The starting design is a 121-residue nanobody modelled against a four-helix bundle protein from Myroides. All structures and binding effects described here are computed, and none is an experimental observation. Residues are numbered sequentially along each chain, not by an antibody scheme.

Target sequence: MSFVSVYQRDAMLIKSLELKLTIYKLTLENFKEDHLGAIAKMREISGMISLYIGLGLKSQIEEDFVCYLDDISNCCMTLEKQILLCGQLGFLINEDIVSLLDLKNIIFDFVGKQLFESRTANYYRLLHYRFT

Starting nanobody sequence: QVQLQESGGGVVGPGGSLRLACAFSGRTSGLEVVAWFRQTPGEERDFVAAIDLSRGDTSYGDFVEGRFTITRDNAKNTVNLQMNFLKPEDTADYYCAAGTILSRGFDFAYWGQGTQVTVSS

Backbone model:
């Protein structure tokens, strides 16, 4: 396991907690008006991101780590849709939408890079496999 | 069909620089990844660099050690490999490949003809 990769994983967890906290703070006043559960879903997805990052940090098998990266990436895509929905419903103003998307994209871009590197490493290993 | 054309190879002294280009054309809408490989006679093809065409994420073989940079020029439909601080061991035929991203790797269906890079002392 790469020491650089471990450092970057810790930074990603911290950023995900910042995202989660920011979502809670920005939706505190409107949560009582959330009759369709749009804010509740946004909060839930942000919690799932932190959970999957934490589980990825504990993974000892590359396969499990890659699966958590995929889960985080999917959560980031779903969270973006939910942030925009909450904006359309009037629960978030444009400045807040931009701030949340910026925070989410730091995580999304990092996870995307890790996935691409994992695919590259696996492809390279298969090219040079000599023990069959 | 997708057509790949490499250019930019040549002869350079140690420590020199070259810029390789891979121009891709044809039915390119399904392409997700472009990569550079290299091969020396009698050796297996080795991975140099790859770029995700949608997200722009990049990856490099260990031997690159920060000396090469892969980039995409969306306007020209090209992928470039900037090669700096070249060493004699970088001498090889360099190939461009394109394909799709899989859950655990890549499927490179299209390959260029190669361009020779020679680093002479």
């Amino acid at each position: 396991m790469s020491f650089v990769s471990v450092y970057q994983r810790d930074a990603m967890l911290i950023k995900s907690l910042e995202l989660k906290l920011t979502i809670y703070k920005l939706t505190l006043e409107n949560f009582k008006e959330d009759h369709l559960g749009a804010i509740a879903k946004m909060r839930e997805i942000s919690g799932m991101i932190s959970l999957y990052i934490g589980l990825g940090l504990k993974s000892q098998i590359e396969e499990d780590f890659v699966c958590y990266l995929d889960d985080i990436s999917n959560c980031c895509m779903t969270l973006e849709k939910q942030i925009l929905l909450c904006g359309q419903l009037g629960f978030l103003i444009n400045e807040d939408i931009v701030s949340l998307l910026d925070l989410k994209n730091i995580i999304f871009d990092f996870v995307g890079k890790q996935l691409f590197e994992s695919r590259t490493a696996n492809y390279y290993r298969l090219l040079h496999y000599r023990f069959t | 069909q997708v057509q790949l054309q490499e250019s930019g190879g040549g002869v350079v002294g140690p420590g020199g620089s070259l810029r390789l280009a891979c121009a891709f054309s044809g039915r390119t809408s399904g392409l997700e990844v472009v990569a550079w490989f290299r091969q020396t006679p009698g050796e297996e093809r080795d991975f140099v660099a790859a770029i995700d065409l949608s997200r722009g994420d990049t990856s490099y073989g260990d031997f690159v050690e920060g000396r090469f940079t892969i980039t995409r020029d969306n306007a020209k439909n090209t992928v470039n490999l900037q090669m700096n601080f070249l060493k004699p061991e970088d001498t090889a035929d360099y190939y461009c490949a394109a394909g799709t991203i899989l859950s655990r790797g890549f499927d490179f269906a299209y390959w260029g003809q190669g361009t020779q890079v020679t680093v002479s002392s």

The nanobody lies along a helical surface, where its Val33, Ala50, Asp52, Asp57, Ser59, Ile101 and Phe106 gather around target Phe116. In CDR2, Arg55 forms a salt bridge with target Asp109, while CDR3 covers target Arg119 and Tyr123. Framework residues Phe37, Asp46 and Phe47 extend the interface toward target Tyr124. Each variant is built from the best design so far and compared with it, and all mutations are in the nanobody.

Asp57Trp, in CDR2, is predicted to be beneficial. The aspartate lay against target Lys113 and Phe116. Tryptophan keeps both contacts, reaches target Phe108, Asp109 and Gly112, and hydrogen-bonds to the Asp109 backbone, although nanobody Arg55 loses a backbone hydrogen bond. A broad ring probably suits the helix surface left open by the glycine. This variant becomes the best design so far.

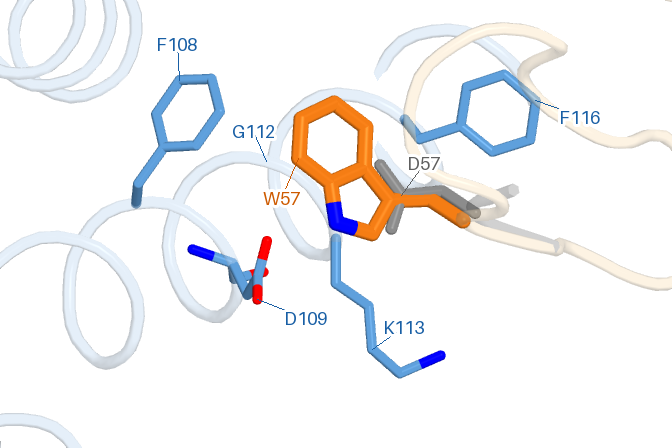
Asp57Trp near target Phe108, Asp109, Gly112, Lys113 and Phe116, with the old side chain in gray, the new one in orange and target residues in blue. Only one of the repeated predictions is pictured each time, with dashes for its possible hydrogen bonds; the text follows the consensus of the predictions, so the two can differ.

With Arg55Ser + Trp57Leu, predicted affinity decreases sharply. The model yields no reliable pose, so new contacts cannot be assigned. Serine cannot reproduce the salt bridge to target Asp109, and leucine lacks the indole's breadth, but their effects are not separable. Both are discarded.

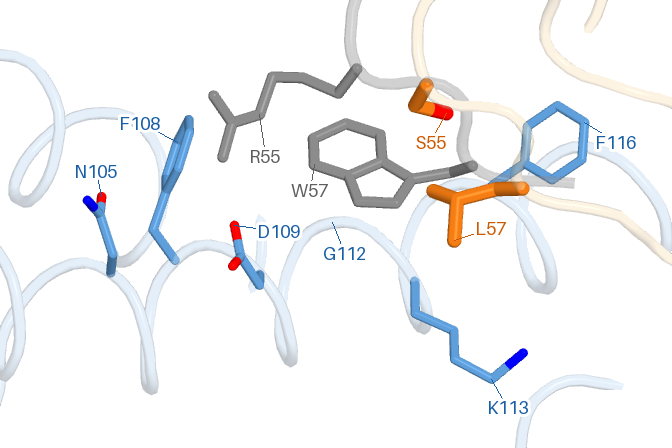
Arg55Ser + Trp57Leu near target Phe108, Asp109, Gly112, Lys113 and Phe116.

Arg55Asn + Ser59Arg is predicted to be strongly deleterious, and its placement is uncertain. The charge facing target Asp109 is removed, and a long side chain replaces the serine that sat against target Phe116 and Glu117 and hydrogen-bonded to Thr120. Lost charge pairing or crowding could be responsible.

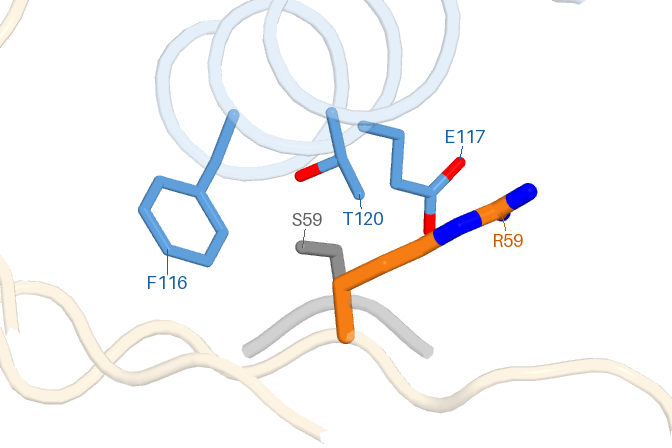
Ser59Arg beside target Phe116, Glu117 and Thr120.

Predicted affinity increases with Thr58Ser + Phe106Ala. Position 58 is marginal to the interface before and after. In CDR3, the Phe106 ring packed against target Phe116, Arg119, Thr120 and Tyr123, whereas Ala106 uses its backbone to hydrogen-bond with target Arg119 and Tyr124. Nanobody Phe37 moves from target Tyr123 to Tyr124, Phe47 gains target Ala121, and Ala50 gains target Thr120, although Asp46 loses its hydrogen bond. Removing the ring may let the nanobody settle closer, but this pair does not isolate that effect. Both mutations are carried forward.

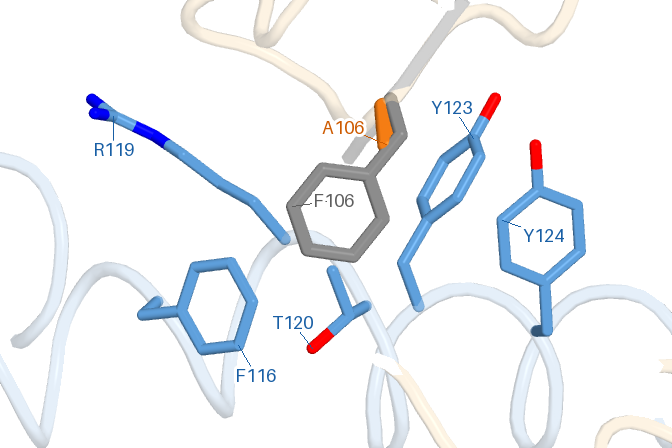
Phe106Ala beside target Phe116, Arg119, Thr120, Tyr123 and Tyr124.

For Ser59Met + Phe108Trp, the prediction is a large decrease in affinity. Methionine contacts target Glu117 and Ala121 but gives up the serine's hydrogen bond to Thr120. Nanobody residue 108, in CDR3, moves from target Tyr124 to Thr120 and Arg125. The pose shifts, and the new contacts of nanobody Phe37, Phe47 and Ala50 disappear, suggesting that the added bulk disrupts the fit.

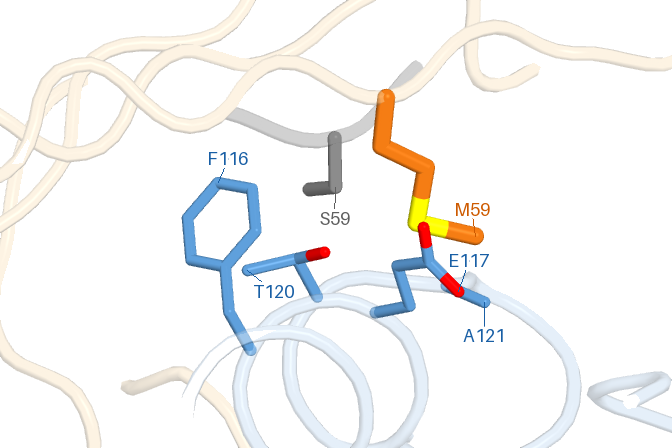
Ser59Met beside target Phe116, Glu117, Thr120 and Ala121.

Ile51Ala + Ile101Phe also lowers predicted affinity substantially. Position 51 only grazes the target, and Phe101 in CDR3 meets the same target residues as isoleucine, Phe116 and Arg119. The pose nevertheless shifts, gaining some contacts while nanobody Phe47 leaves target Tyr124 and Arg55 and Trp57 each lose an interaction. Either the larger ring or weakened internal support for CDR2 could be the cause.

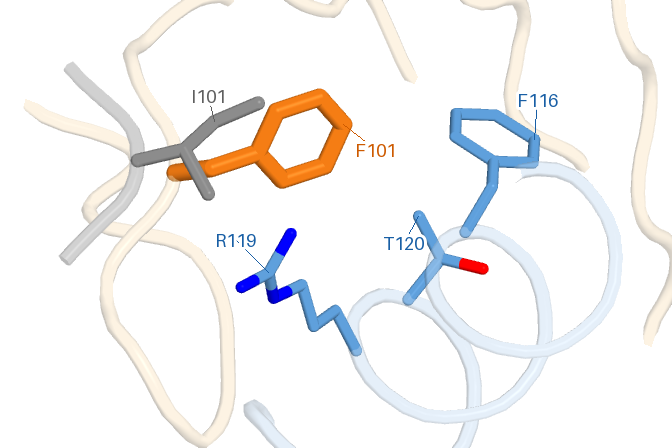
Ile101Phe beside target Phe116, Arg119 and Thr120.

Trp57Leu + Ala106Phe is predicted to be deleterious. Leucine still covers target Gly112 and Phe116 but loses Lys113 and the hydrogen bond to Asp109. Phe106 recovers its original packing at the expense of the alanine's backbone hydrogen bonds, and the framework moves back toward its starting contacts. Either change could contribute, and neither is kept.

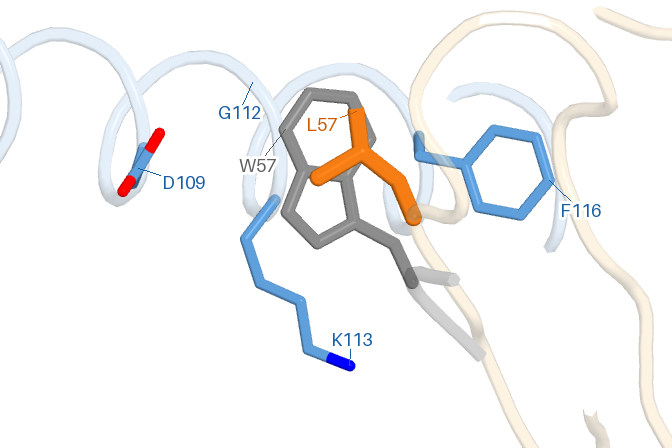
Trp57Leu beside target Asp109, Gly112, Lys113 and Phe116.

Ser103Pro, in CDR3, decreases predicted affinity. The backbone hydrogen bond to target Arg119 survives, but nanobody Phe47 and Ala106 lose their interactions with target Tyr124, and Trp57 loses its bond to target Asp109. Proline restricts backbone geometry, which may alter how the rest of this design sits.

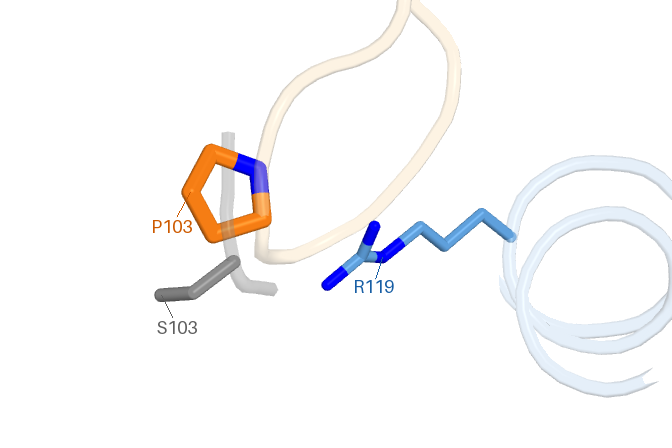
Ser103Pro beside target Arg119.

A large decrease in predicted affinity follows Trp57Ile + Ile101Tyr. No dependable pose emerges. Both original side chains touched target Phe116, and exchanging a flat ring for a branched chain on one side, with the reverse on the other, may spoil the fit around it.

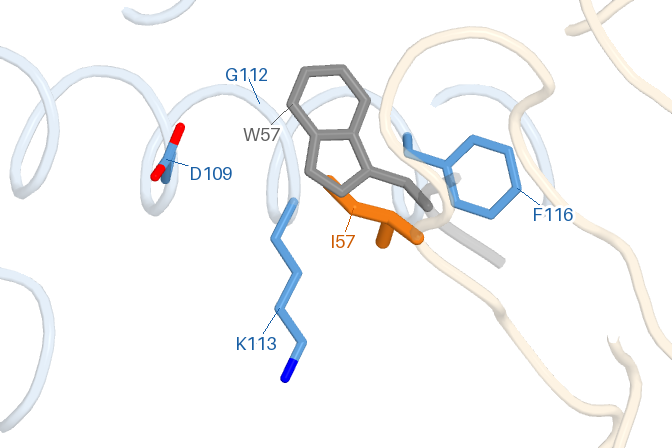
Trp57Ile near target Asp109, Gly112, Lys113 and Phe116.

Ser59Pro + Arg104Lys is predicted to be highly deleterious. Proline stays against target Phe116 and Glu117 but has no hydroxyl to offer Thr120. In CDR3, lysine makes no lasting contact where arginine hydrogen-bonded to target Tyr123, and nanobody Phe47 loses target Tyr124. Proline may also distort the CDR2 backbone.

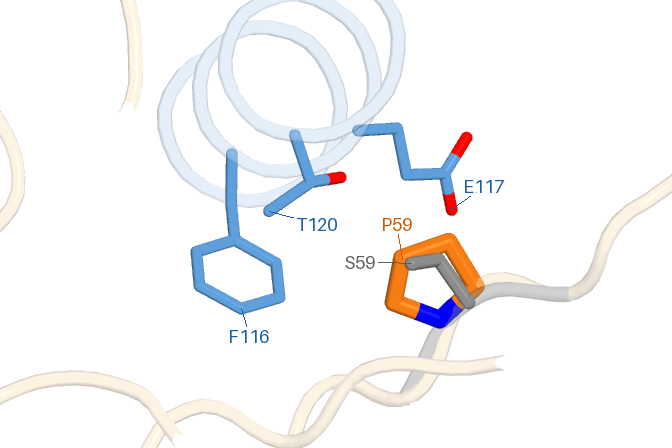
Ser59Pro beside target Phe116, Glu117 and Thr120, with the previous nanobody superimposed on the new pose.

Trp57Tyr + Ser103Pro is predicted to be neutral. Tyrosine retains the packing on target Gly112, Lys113 and Phe116 without the hydrogen bond to Asp109, and Pro103 keeps the backbone bond to target Arg119. Since the proline alone was deleterious, the smaller ring appears to offset its cost. The best design so far is unchanged.

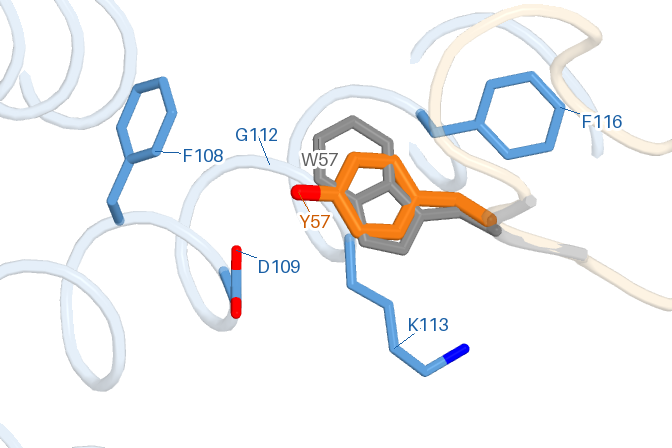
Trp57Tyr near target Phe108, Asp109, Gly112, Lys113 and Phe116.

Predicted affinity decreases steeply with Ala106Trp. The indole packs against target Phe116, Arg119, Thr120 and Tyr123, but the alanine's backbone hydrogen bonds vanish. The pose shifts, undoing the contacts that nanobody Phe37, Phe47 and Ala50 gained earlier. This single mutation supports the inference that a large ring here obstructs a better arrangement, however well it packs locally.

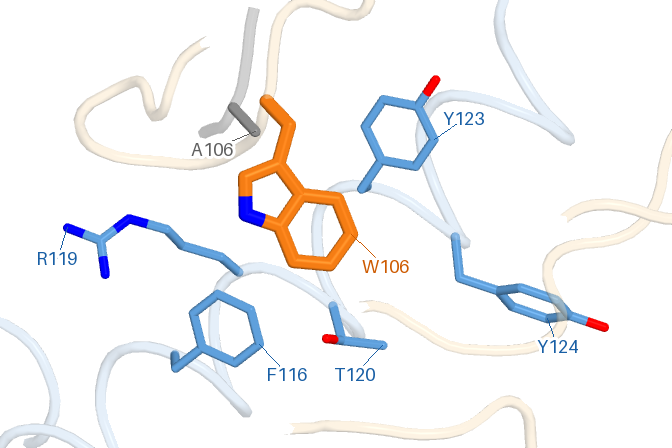
Ala106Trp beside target Phe116, Arg119, Thr120, Tyr123 and Tyr124.

Asp52Gly, in CDR2, is predicted to be deleterious. The aspartate rested on target Phe116, and glycine makes no stable contact. In the shifted pose, nanobody Phe47 and Ala50 leave target Thr120 and Arg55 leaves target Phe108, despite a few gains elsewhere. The aspartate may help hold the loop's shape as well as supply packing.

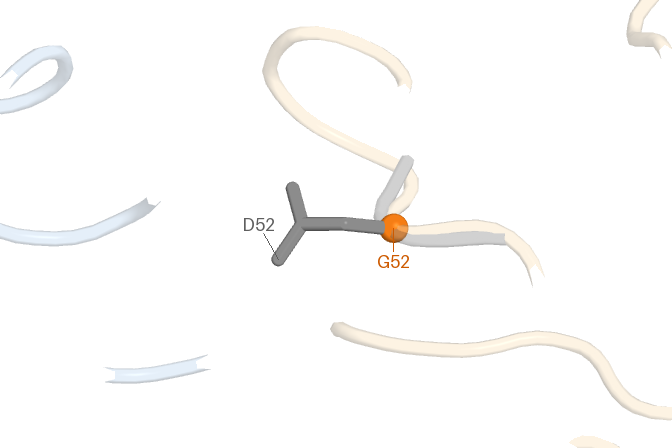
Asp52Gly, with the previous nanobody superimposed on the new pose and no target residue near enough to draw.

The model predicts a much lower affinity for Ala50Leu + Asp52Glu. It cannot place this variant reliably. Both original residues touched target Phe116, with Ala50 also against target Thr120, so lengthening them plausibly overfills the centre of the interface.

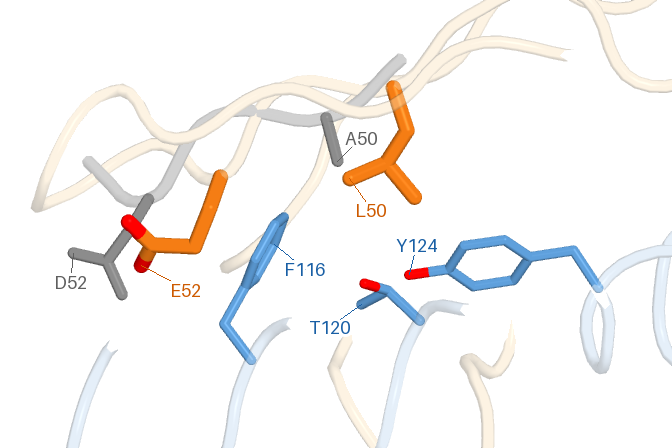
Ala50Leu + Asp52Glu near target Phe116, Thr120 and Tyr124.

With Trp57Phe + Ser103Pro, predicted affinity increases. Phenylalanine packs against target Asp109, Gly112, Lys113 and Phe116, without the indole's hydrogen bond. Nanobody Arg55 regains its bond to the backbone of target Phe108, and Pro103 retains the one to target Arg119. Comparison with Ser103Pro alone points to phenylalanine as the improvement, perhaps because it covers the helix while leaving room for Arg55. Whether proline helps alongside it is untested. Both mutations enter the best design so far.

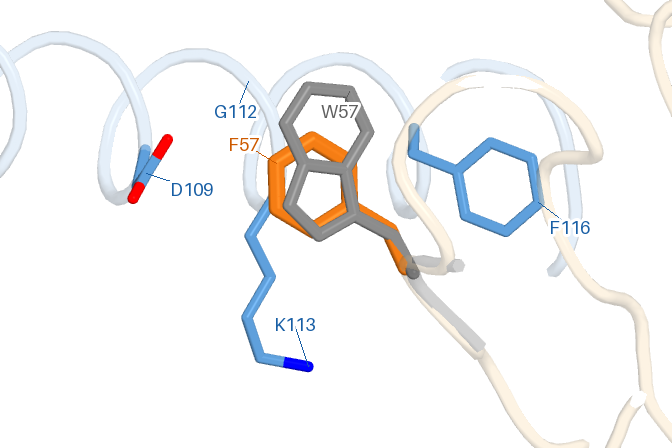
Trp57Phe beside target Asp109, Gly112, Lys113 and Phe116.

Arg104Lys leaves predicted affinity essentially unchanged. In this design the arginine only brushes target Tyr123, and lysine likewise makes slight contact with target Arg119 and Tyr123. The position appears peripheral, which suggests, without proving, that proline caused the earlier loss with Ser59Pro + Arg104Lys. Arginine is retained.

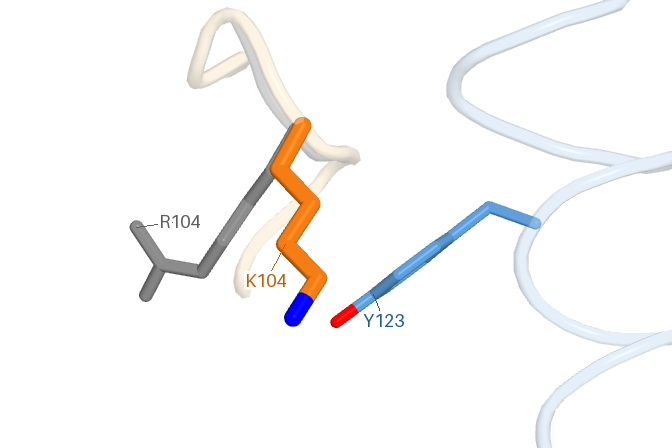
Arg104Lys beside target Tyr123.

Arg55Gly + Leu102Val is predicted to be strongly deleterious. Glycine gives up the salt bridge to target Asp109 and both the packing and backbone hydrogen bond with target Phe108. Position 102 in CDR3 only grazes target Arg119 in either form, so loss of the arginine is the likelier cause. A new salt bridge between nanobody Asp62 and target Arg125 does not compensate.

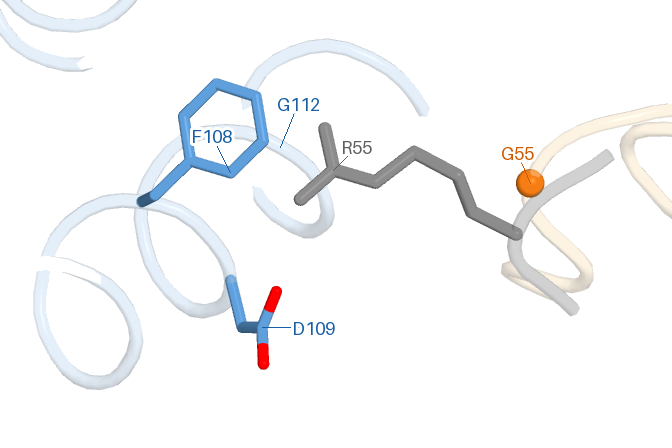
Arg55Gly near target Phe108, Asp109 and Gly112.

Arg55Tyr decreases predicted affinity. Tyrosine still packs against target Phe108 but makes neither the backbone hydrogen bond nor the salt bridge to target Asp109. Packing alone therefore seems insufficient here, and arginine stays.

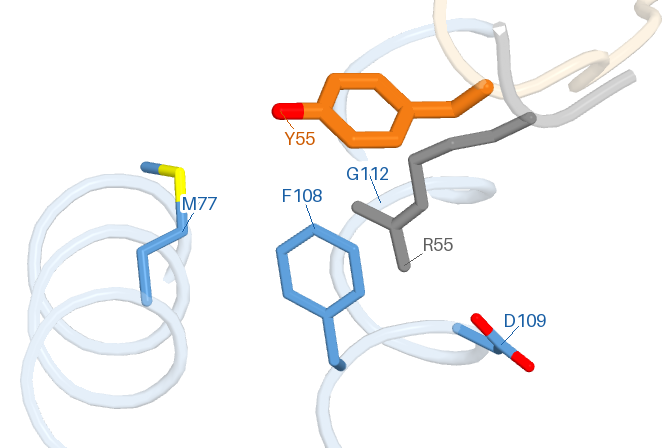
Arg55Tyr near target Met77, Phe108, Asp109 and Gly112.

The best design overall carries Asp57Phe + Thr58Ser + Ser103Pro + Phe106Ala. Its predicted affinity is far higher than that of the starting design, and its interface is modelled with confidence.

Final nanobody sequence: QVQLQESGGGVVGPGGSLRLACAFSGRTSGLEVVAWFRQTPGEERDFVAAIDLSRGFSSYGDFVEGRFTITRDNAKNTVNLQMNFLKPEDTADYYCAAGTILPRGADFAYWGQGTQVTVSS

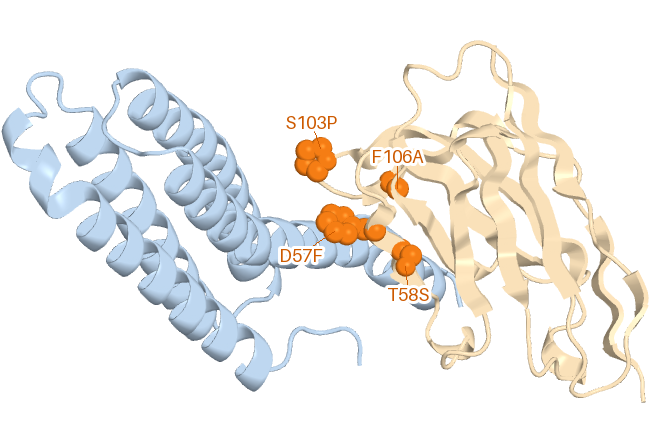
The final complex, with the target in pale blue, the nanobody in pale orange and side chains that differ from the start as orange spheres.

Against this target, the predictions favor a close fit around target Phe116, supplied by nanobody Val33, Ala50, Asp52, Phe57, Ser59 and Ile101. Position 57 does best with an aromatic ring over target Gly112 and Lys113, with phenylalanine preferred when Pro103 is present. Position 55 favors arginine, which combines packing on target Phe108 with charge pairing to Asp109, and position 59 appears to suit a small hydroxyl directed at target Thr120. Alanine is favored at position 106, where the backbone bonds to target Arg119 and Tyr124 while nanobody Phe37, Phe47 and Phe108 pack against that tyrosine. Position 104 tolerates either arginine or lysine.

The predictions argue against large rings at 106, replacement of Arg55 and glycine at 52. Bulkier residues at 50, 52, 59, 101 and 108, proline at 59 and branched aliphatic residues at 57 are also disfavored, though less certainly, because each was tested only together with another mutation.